# Side-chain changes in a minibinder against a Pseudomonadota transporter

The target is a transporter from Pseudomonadota, possibly just one domain of it.

Target sequence: MRFRSLVGMGILSSWAVVTVAHAAPRFTLGNVPSYYQGTFGTGSHINIFYDATYFQFRNRDLRLKLMVPYISVSGLPQGARLTGGGIVHRPGTTQTQNSASGLGDIWLSAHYTVYQRTGLLPAVVPYAKVKLGTASATNGLGTGRNDYEIGVGLDETIGTRIFPFAHLGYRFVGNPAGGNLHNIWTYDMGSSFVATPRNILTAMFSGSESEQPGYAGPADIVFAWNYNVTRAGSGIQLYADKGLSNGSANYGVGLGAQIVF

Starting binder: MSLINLGAATLAELDEYFGRKVDRLTSLFPDTSWKLKELRKEGKSPTPDDVFSDDDDENSPEVRFLKFFVFYNFFYSHFIL

Here is the predicted structure of the unmutated complex.
Amino acid sequence: MRFRSLVGMGILSSWAVVTVAHAAPRFTLGNVPSYYQGTFGTGSHINIFYDATYFQFRNRDLRLKLMVPYISVSGLPQGARLTGGGIVHRPGTTQTQNSASGLGDIWLSAHYTVYQRTGLLPAVVPYAKVKLGTASATNGLGTGRNDYEIGVGLDETIGTRIFPFAHLGYRFVGNPAGGNLHNIWTYDMGSSFVATPRNILTAMFSGSESEQPGYAGPADIVFAWNYNVTRAGSGIQLYADKGLSNGSANYGVGLGAQIVF
Amino acid sequence: MSLINLGAATLAELDEYFGRKVDRLTSLFPDTSWKLKELRKEGKSPTPDDVFSDDDDENSPEVRFLKFFVFYNFFYSHFIL
């Protein structure tokens, strides 16, 4: 038997409606422009802008997010080539453009938080993500294929101020025709520190395997400052990123804002 | 199909990696959920003052700036398309 809440039915129904409304899902609209610079094991400096717009649904346990990015790269070396077993090589063709830009790959994600009855045990956060192959494969911005990722996170609370976390995922990588990309492990771990109710500081290590066999995957140290403007979580974020592998940009910075309503 | 090669990485790989990282970063925006998780573990109910001393104000200059920032950058992304 399903319970159906009918808004505005009687006094008890009005109280239940108000209770449901206070527990009602929250929606977030946000945007995080980011700038990265890196050499990726070459002598040239490559500039990357990554501007993600996201929409999130959240209730007590469930988080759903849609992320729509724009990506722009400049400073490309002349003669840049396609690589990898699944990537099309065009004999006698070299990349002559200094830059490329467009819609990046759209992401859909779902996280579900399972709280433990013992307050000393971390919450378990199973998750699933879909990467849609929306970045232009013709322009070399993406593979044109979908990826699927599943994983689990552990989120802990120590007192009122320290929130350590660790997440591990496995991504099933969509191969383009003739591709030789392989599935990858993905990870991040770190902690947030609540300095004040409005000021949250985070340090984390983030990375993955490379989808290209034989290459080092990205690995970064990230520092973030979040400032709460509202109780609901509207605010800003500033982050700095330091790459630790040839698969990462050397450094990056980002400035985000979000509105919760 | 052609992928832009950046040396030890392709642009497609970085697009995917940035997407995952930003998804994690945008989950770091604090809200009352961290305080609520702590109170829930302790069996307490939150009050409005557990997180902030002020009520939310949709018309505050700060909230208006956040709305402008988000809208402008979203428009910029689509303007290039």

All structures and outcomes here come from computation rather than experiment.

## Trial 1: E16K

Binder Glu16, in the first helix, forms salt bridges with target Lys131 and Arg171 but also sits near the target's acidic Asp105, Asp147 and Glu211. Given E16K, the binder will likely bind no differently, so the starting design remains the current lead.

The lysine pairs with target Asp147 and Glu211 instead. This patch carries both charges, so the reversal probably just trades partners.

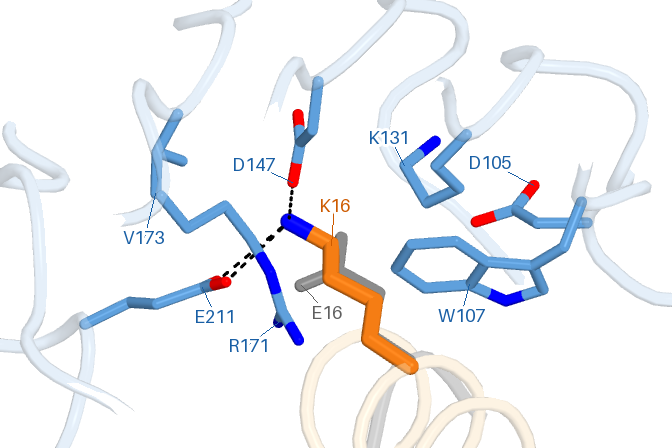
E16K near target Lys131, Asp147, Arg171 and Glu211, with the old side chain gray, the new one orange and target residues blue. The close-ups each come from a single predicted structure, whose polar contacts are dashed; the text counts only contacts that most of the models share.

## Trial 2: F52L

Binder Phe52, in a loop, rests against target Pro197, Arg198, Asn228, Thr230 and Arg231. Under F52L, the predicted interaction is essentially unaffected, and the change is not kept.

Leucine retains all of these partners except Pro197, suggesting that an aromatic ring is not essential here.

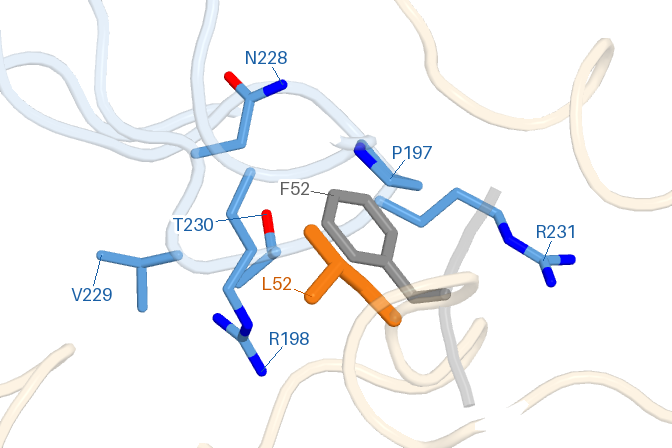
F52L beside target Pro197, Arg198, Thr230 and Arg231.

## Trial 3: Y17E

Binder Tyr17, in the first helix, hydrogen-bonds to target Asp220 and the Ser206 backbone, and lies against Gly207 and Pro218. The binder bearing Y17E is predicted to outperform the current lead and takes its place.

Glutamate keeps the Pro218 contact but loses the hydrogen bonds and brings a like charge near Asp220, so its own contacts don't explain the gain. Binder Arg20 now hydrogen-bonds to target Ser206, perhaps using space the ring has vacated.

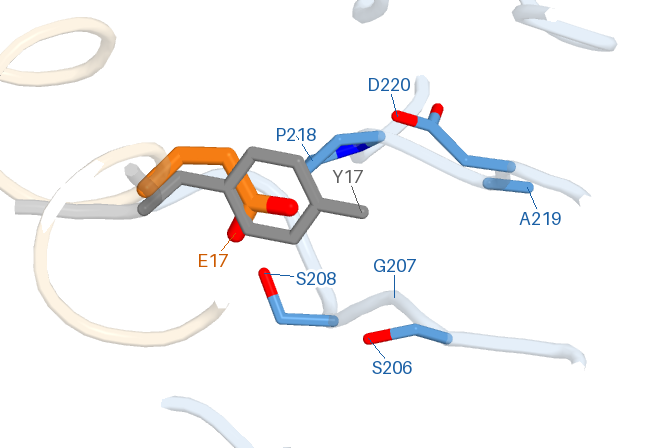
Y17E with target Ser206, Gly207, Pro218 and Asp220.

## Trial 4: L36Y+F52I+V63I

Binder Leu36, in the first helix, contacts target Val194 and Pro197. Binder Phe52 now also makes a backbone hydrogen bond to target Arg231, while binder Val63, in the second helix, grazes target Val229 and Thr230. L36Y+F52I+V63I weakens predicted binding and is dropped.

Tyr36 leaves its nonpolar partners for target Arg231, Ile52 loses the backbone bond and the Val229 contact, and Ile63 meets target Thr230. Either loss could matter, but no single change can be blamed.

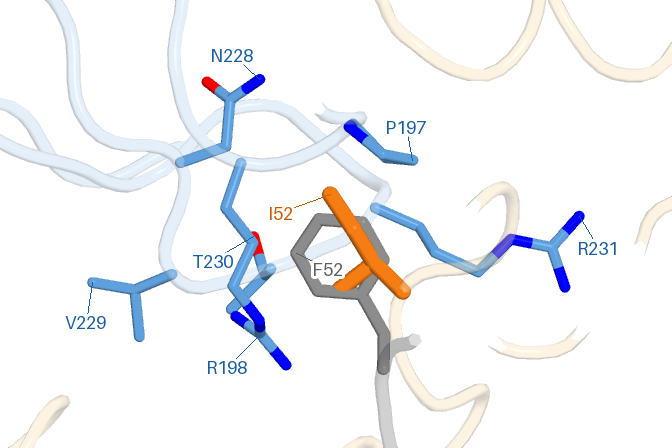
F52I among target Pro197, Arg198, Val229 and Arg231.

## Trial 5: R20Y+W34Q+E58L

In the binder's first helix, Arg20 hydrogen-bonds to target Ser206 close to the like-charged Arg171, and Trp34 lies against target Arg26, Arg58, Asn59 and Arg60. Binder Glu58, in a loop, has no lasting contact. Judged against the current lead, R20Y+W34Q+E58L confers no real change in modelled binding and is set aside.

Tyr20 hydrogen-bonds to target Asp188, Gln34 gives up most of the tryptophan's packing, and Leu58 reaches target Phe261. Gains and losses may cancel.

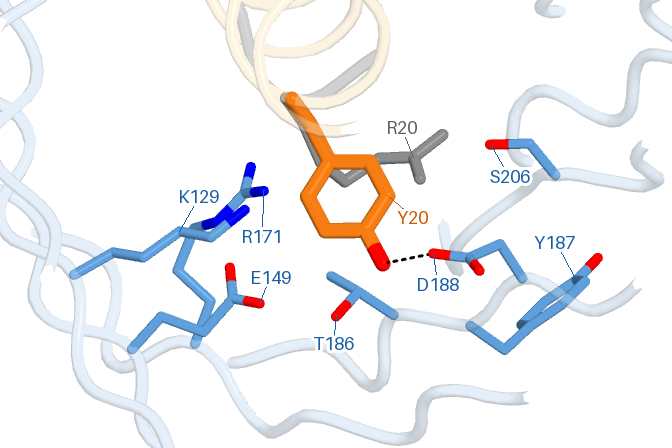
R20Y near target Arg171, Thr186, Asp188 and Ser206.

## Trial 6: I4Y+G7A+A8K

Near the binder's N-terminus, Ile4 touches target Gly140, Gly7 brushes target Phe40, Thr42 and Tyr215, and Ala8 contacts target Asn246 and forms a backbone hydrogen bond with Phe40. With I4Y+G7A+A8K, the binder will likely bind about as well as before, and the current lead stands.

None of the new residues holds a steady contact, which suggests these positions contribute little.

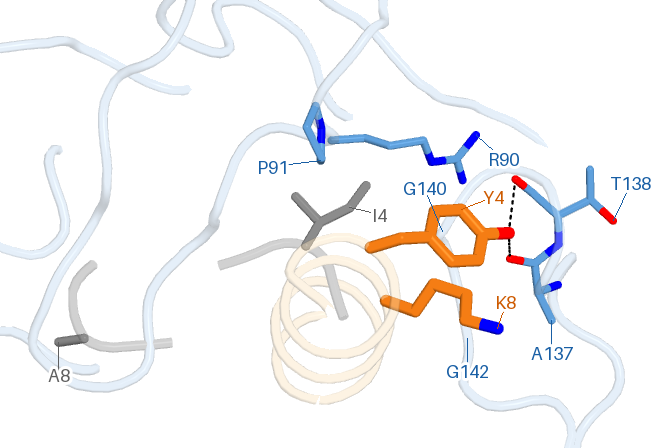
A8K and I4Y near target Arg90, Pro91 and Gly140, with the old binder laid onto the new pose.

## Trial 7: F18Y+P46E+E58P

Binder Phe18, in the first helix, sits against target Tyr36, Ile48 and Tyr50. Of the two binder loop residues, Pro46 contacts target Thr160, Arg161 and Val194, while Glu58 has no steady partner. Under F18Y+P46E+E58P, the computed interaction is about the same, so nothing carries forward.

Tyr18 keeps the same partners, and neither Glu46 nor Pro58 engages the target. The proline's contacts at position 46 appear dispensable.

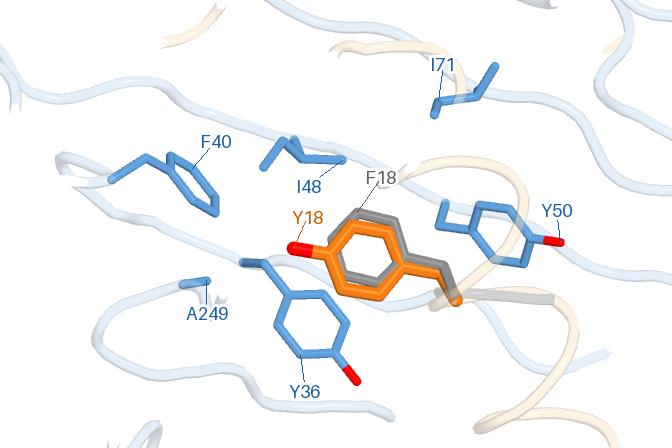
F18Y against target Tyr36, Ile48 and Tyr50.

## Trial 8: F18L

This time binder Phe18 changes alone, in its patch of target Tyr36, Ile48 and Tyr50. The binder bearing F18L is expected to perform like the current lead, which stays.

Leucine loses Ile48 but still meets both tyrosines. The site seems to accept either an aromatic or an aliphatic side chain.

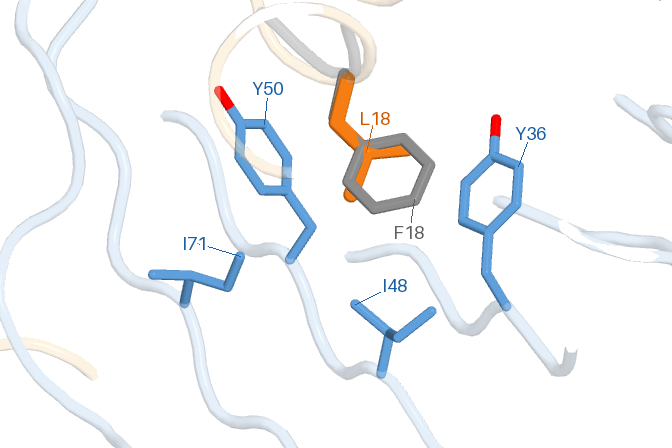
F18L with target Tyr36, Ile48 and Tyr50.

## Trial 9: T47F

Binder Thr47, in a loop, touches target Pro197. T47F leaves predicted binding about unchanged and is not adopted.

The ring adds contacts with target Arg161, Val194 and Thr196, but binder Pro46 loses Arg161 and binder Leu36 loses Pro197. The phenylalanine may simply take over surface its neighbours already covered.

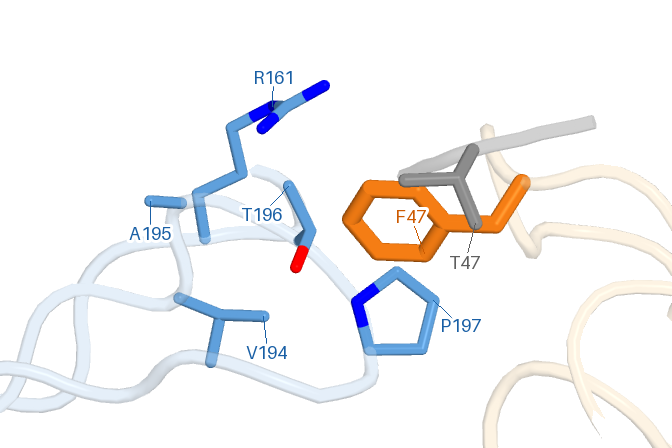
T47F beside target Arg161, Val194, Thr196 and Pro197.

## Trial 10: V70Y

Binder Val70, in the second helix, nestles against target Leu29, Gly30, Asn31 and Ala257. Judged against the current lead, V70Y confers diminished binding in the prediction and is discarded.

Tyrosine makes no stable contact at all. A compact valine can lie close to the strand surface around target Gly30 and Ala257, where a long polar ring probably cannot fit.

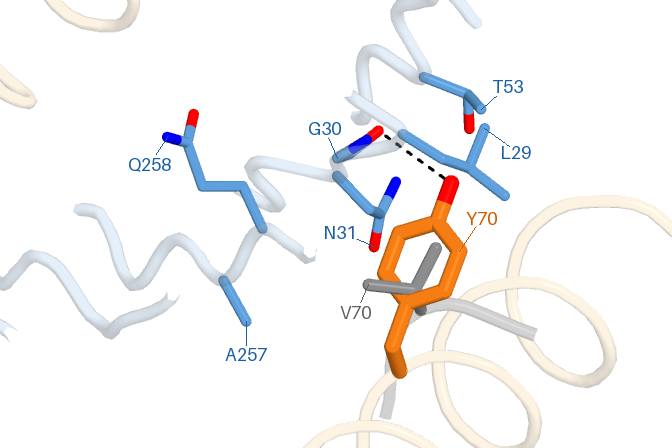
V70Y near target Leu29, Gly30, Asn31 and Ala257.

## Trial 11: L11K+N73E+L81F

Binder Leu11, in the first helix, contacts target Val73, Gly140 and Leu141. Binder Asn73, in the second helix, hydrogen-bonds to target Asn31, and the binder's terminal Leu81 touches target Tyr70. Given L11K+N73E+L81F, the binder will likely bind far worse, so the current lead is retained.

No reliable binding pose emerges, leaving no new contacts to interpret. Putting a charge into Leu11's nonpolar site is a plausible cause, but the other two changes could contribute.

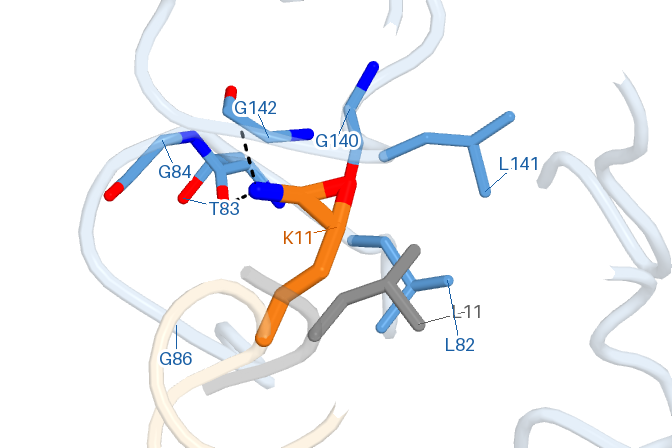
L11K with target Gly140, Leu141 and Gly142.

## Trial 12: L6G

Binder Leu6, in a loop near the N-terminus, leans on target Ile46 and Pro77. Under L6G, the modelled interaction is largely unaffected, and the change is left behind.

Glycine only skims the target, around Phe40 and Tyr215. Losing a whole side chain at no clear cost suggests that this position is not an anchor.

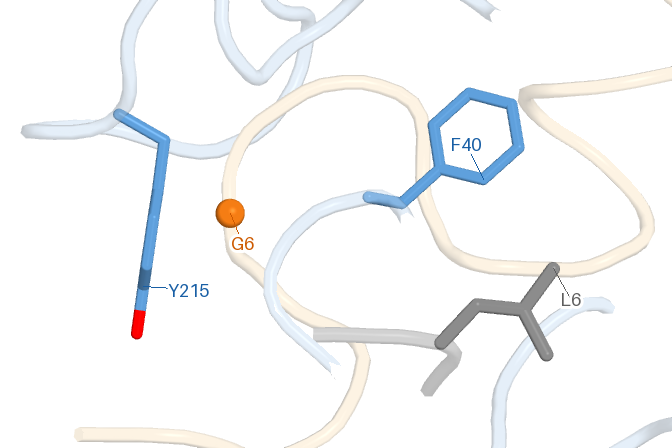
L6G near target Phe40 and Tyr215, with the old binder laid onto the new pose.

## Trial 13: E13Q+D15K+F69H

In the binder's first helix, Glu13 hydrogen-bonds to target Ser210, Gln212 and the Glu211 backbone, while Asp15 contacts target Ile71 and Gly104 and hydrogen-bonds to the Asp105 backbone. Binder Phe69, in the second helix, covers target Pro33, Leu255, Gly256 and Ala257. The binder bearing E13Q+D15K+F69H is predicted to underperform the current lead and is not kept.

Gln13 shifts its hydrogen bonds to target Ser208 and the Glu209 backbone, Lys15 loses the Asp105 bond, and His69 retains only Ala257. Relieving like-charge contacts apparently fails to offset the lost bonds and packing, though the individual effects can't be separated.

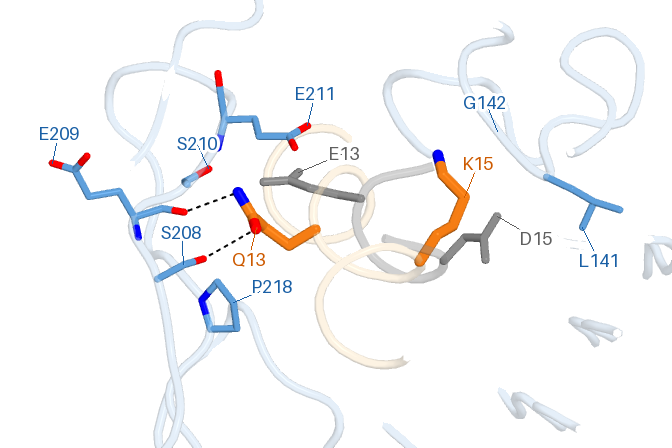
D15K and E13Q with target Leu141, Ser208, Ser210 and Glu211.

## Trial 14: F18L+T32V+W34F

All three positions lie in the binder's first helix. Phe18 contacts target Tyr36, Ile48 and Tyr50, Thr32 touches target Ile200, and Trp34 lies along target Arg26, Arg58, Asn59 and Arg60. F18L+T32V+W34F strengthens predicted binding, and this variant becomes the current lead.

Leu18 again keeps both tyrosines, Phe34 retains the tryptophan's partners, and Val32 adds target Phe163 alongside Ile200. Replacing a hydroxyl with a methyl plausibly suits that nonpolar patch. Since F18L alone made no clear difference, the gain probably involves position 32, position 34 or the combination.

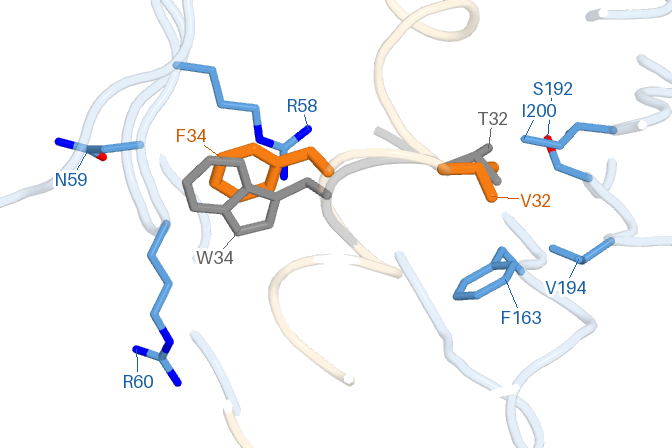
W34F and T32V with target Arg58, Asn59, Arg60, Phe163 and Ile200.

## What the predictions favor

The best design carries Y17E+F18L+T32V+W34F. It is predicted to bind far better than the starting binder, with a confidently modelled interface.

Final binder: MSLINLGAATLAELDEELGRKVDRLTSLFPDVSFKLKELRKEGKSPTPDDVFSDDDDENSPEVRFLKFFVFYNFFYSHFIL

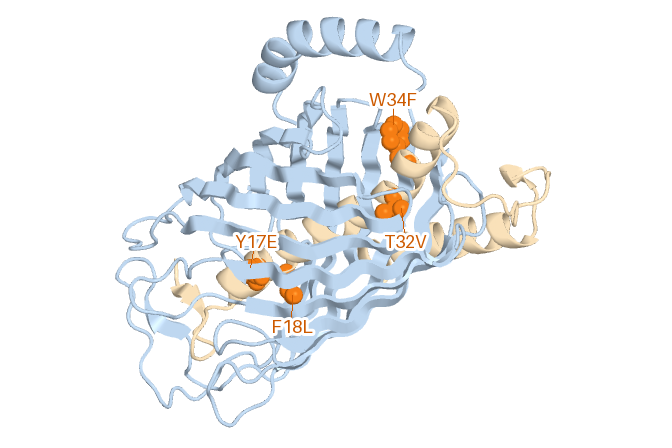
The final complex, with the target pale blue, the binder pale orange and side chains that differ from the start shown as orange spheres.

The binder's two helices carry most of the modelled interface. In the first, the predictions favor glutamate over tyrosine at 17. Position 18 takes leucine, phenylalanine or tyrosine against target Tyr36 and Tyr50. Valine at 32, facing target Phe163 and Ile200, and phenylalanine at 34, along the target's arginines, are favored as part of a set. Binder Lys21 and Asp23 make salt bridges to target Asp220/Asp241 and Lys65/Lys129 respectively, though neither was varied.

In the second helix, the predictions favor compact valine at 70, where tyrosine is the clearest single change to avoid. On weaker evidence from grouped changes, keep the binder's nonpolar Leu11, Leu36 and Phe69 and its hydrogen-bonding Glu13, Asp15 and Asn73, and above all avoid L11K+N73E+L81F. The binder's N-terminal positions 4 and 6 to 8 look tolerant, and neither reversing the charge at 16 nor adding bulk at 47 brings a predicted gain.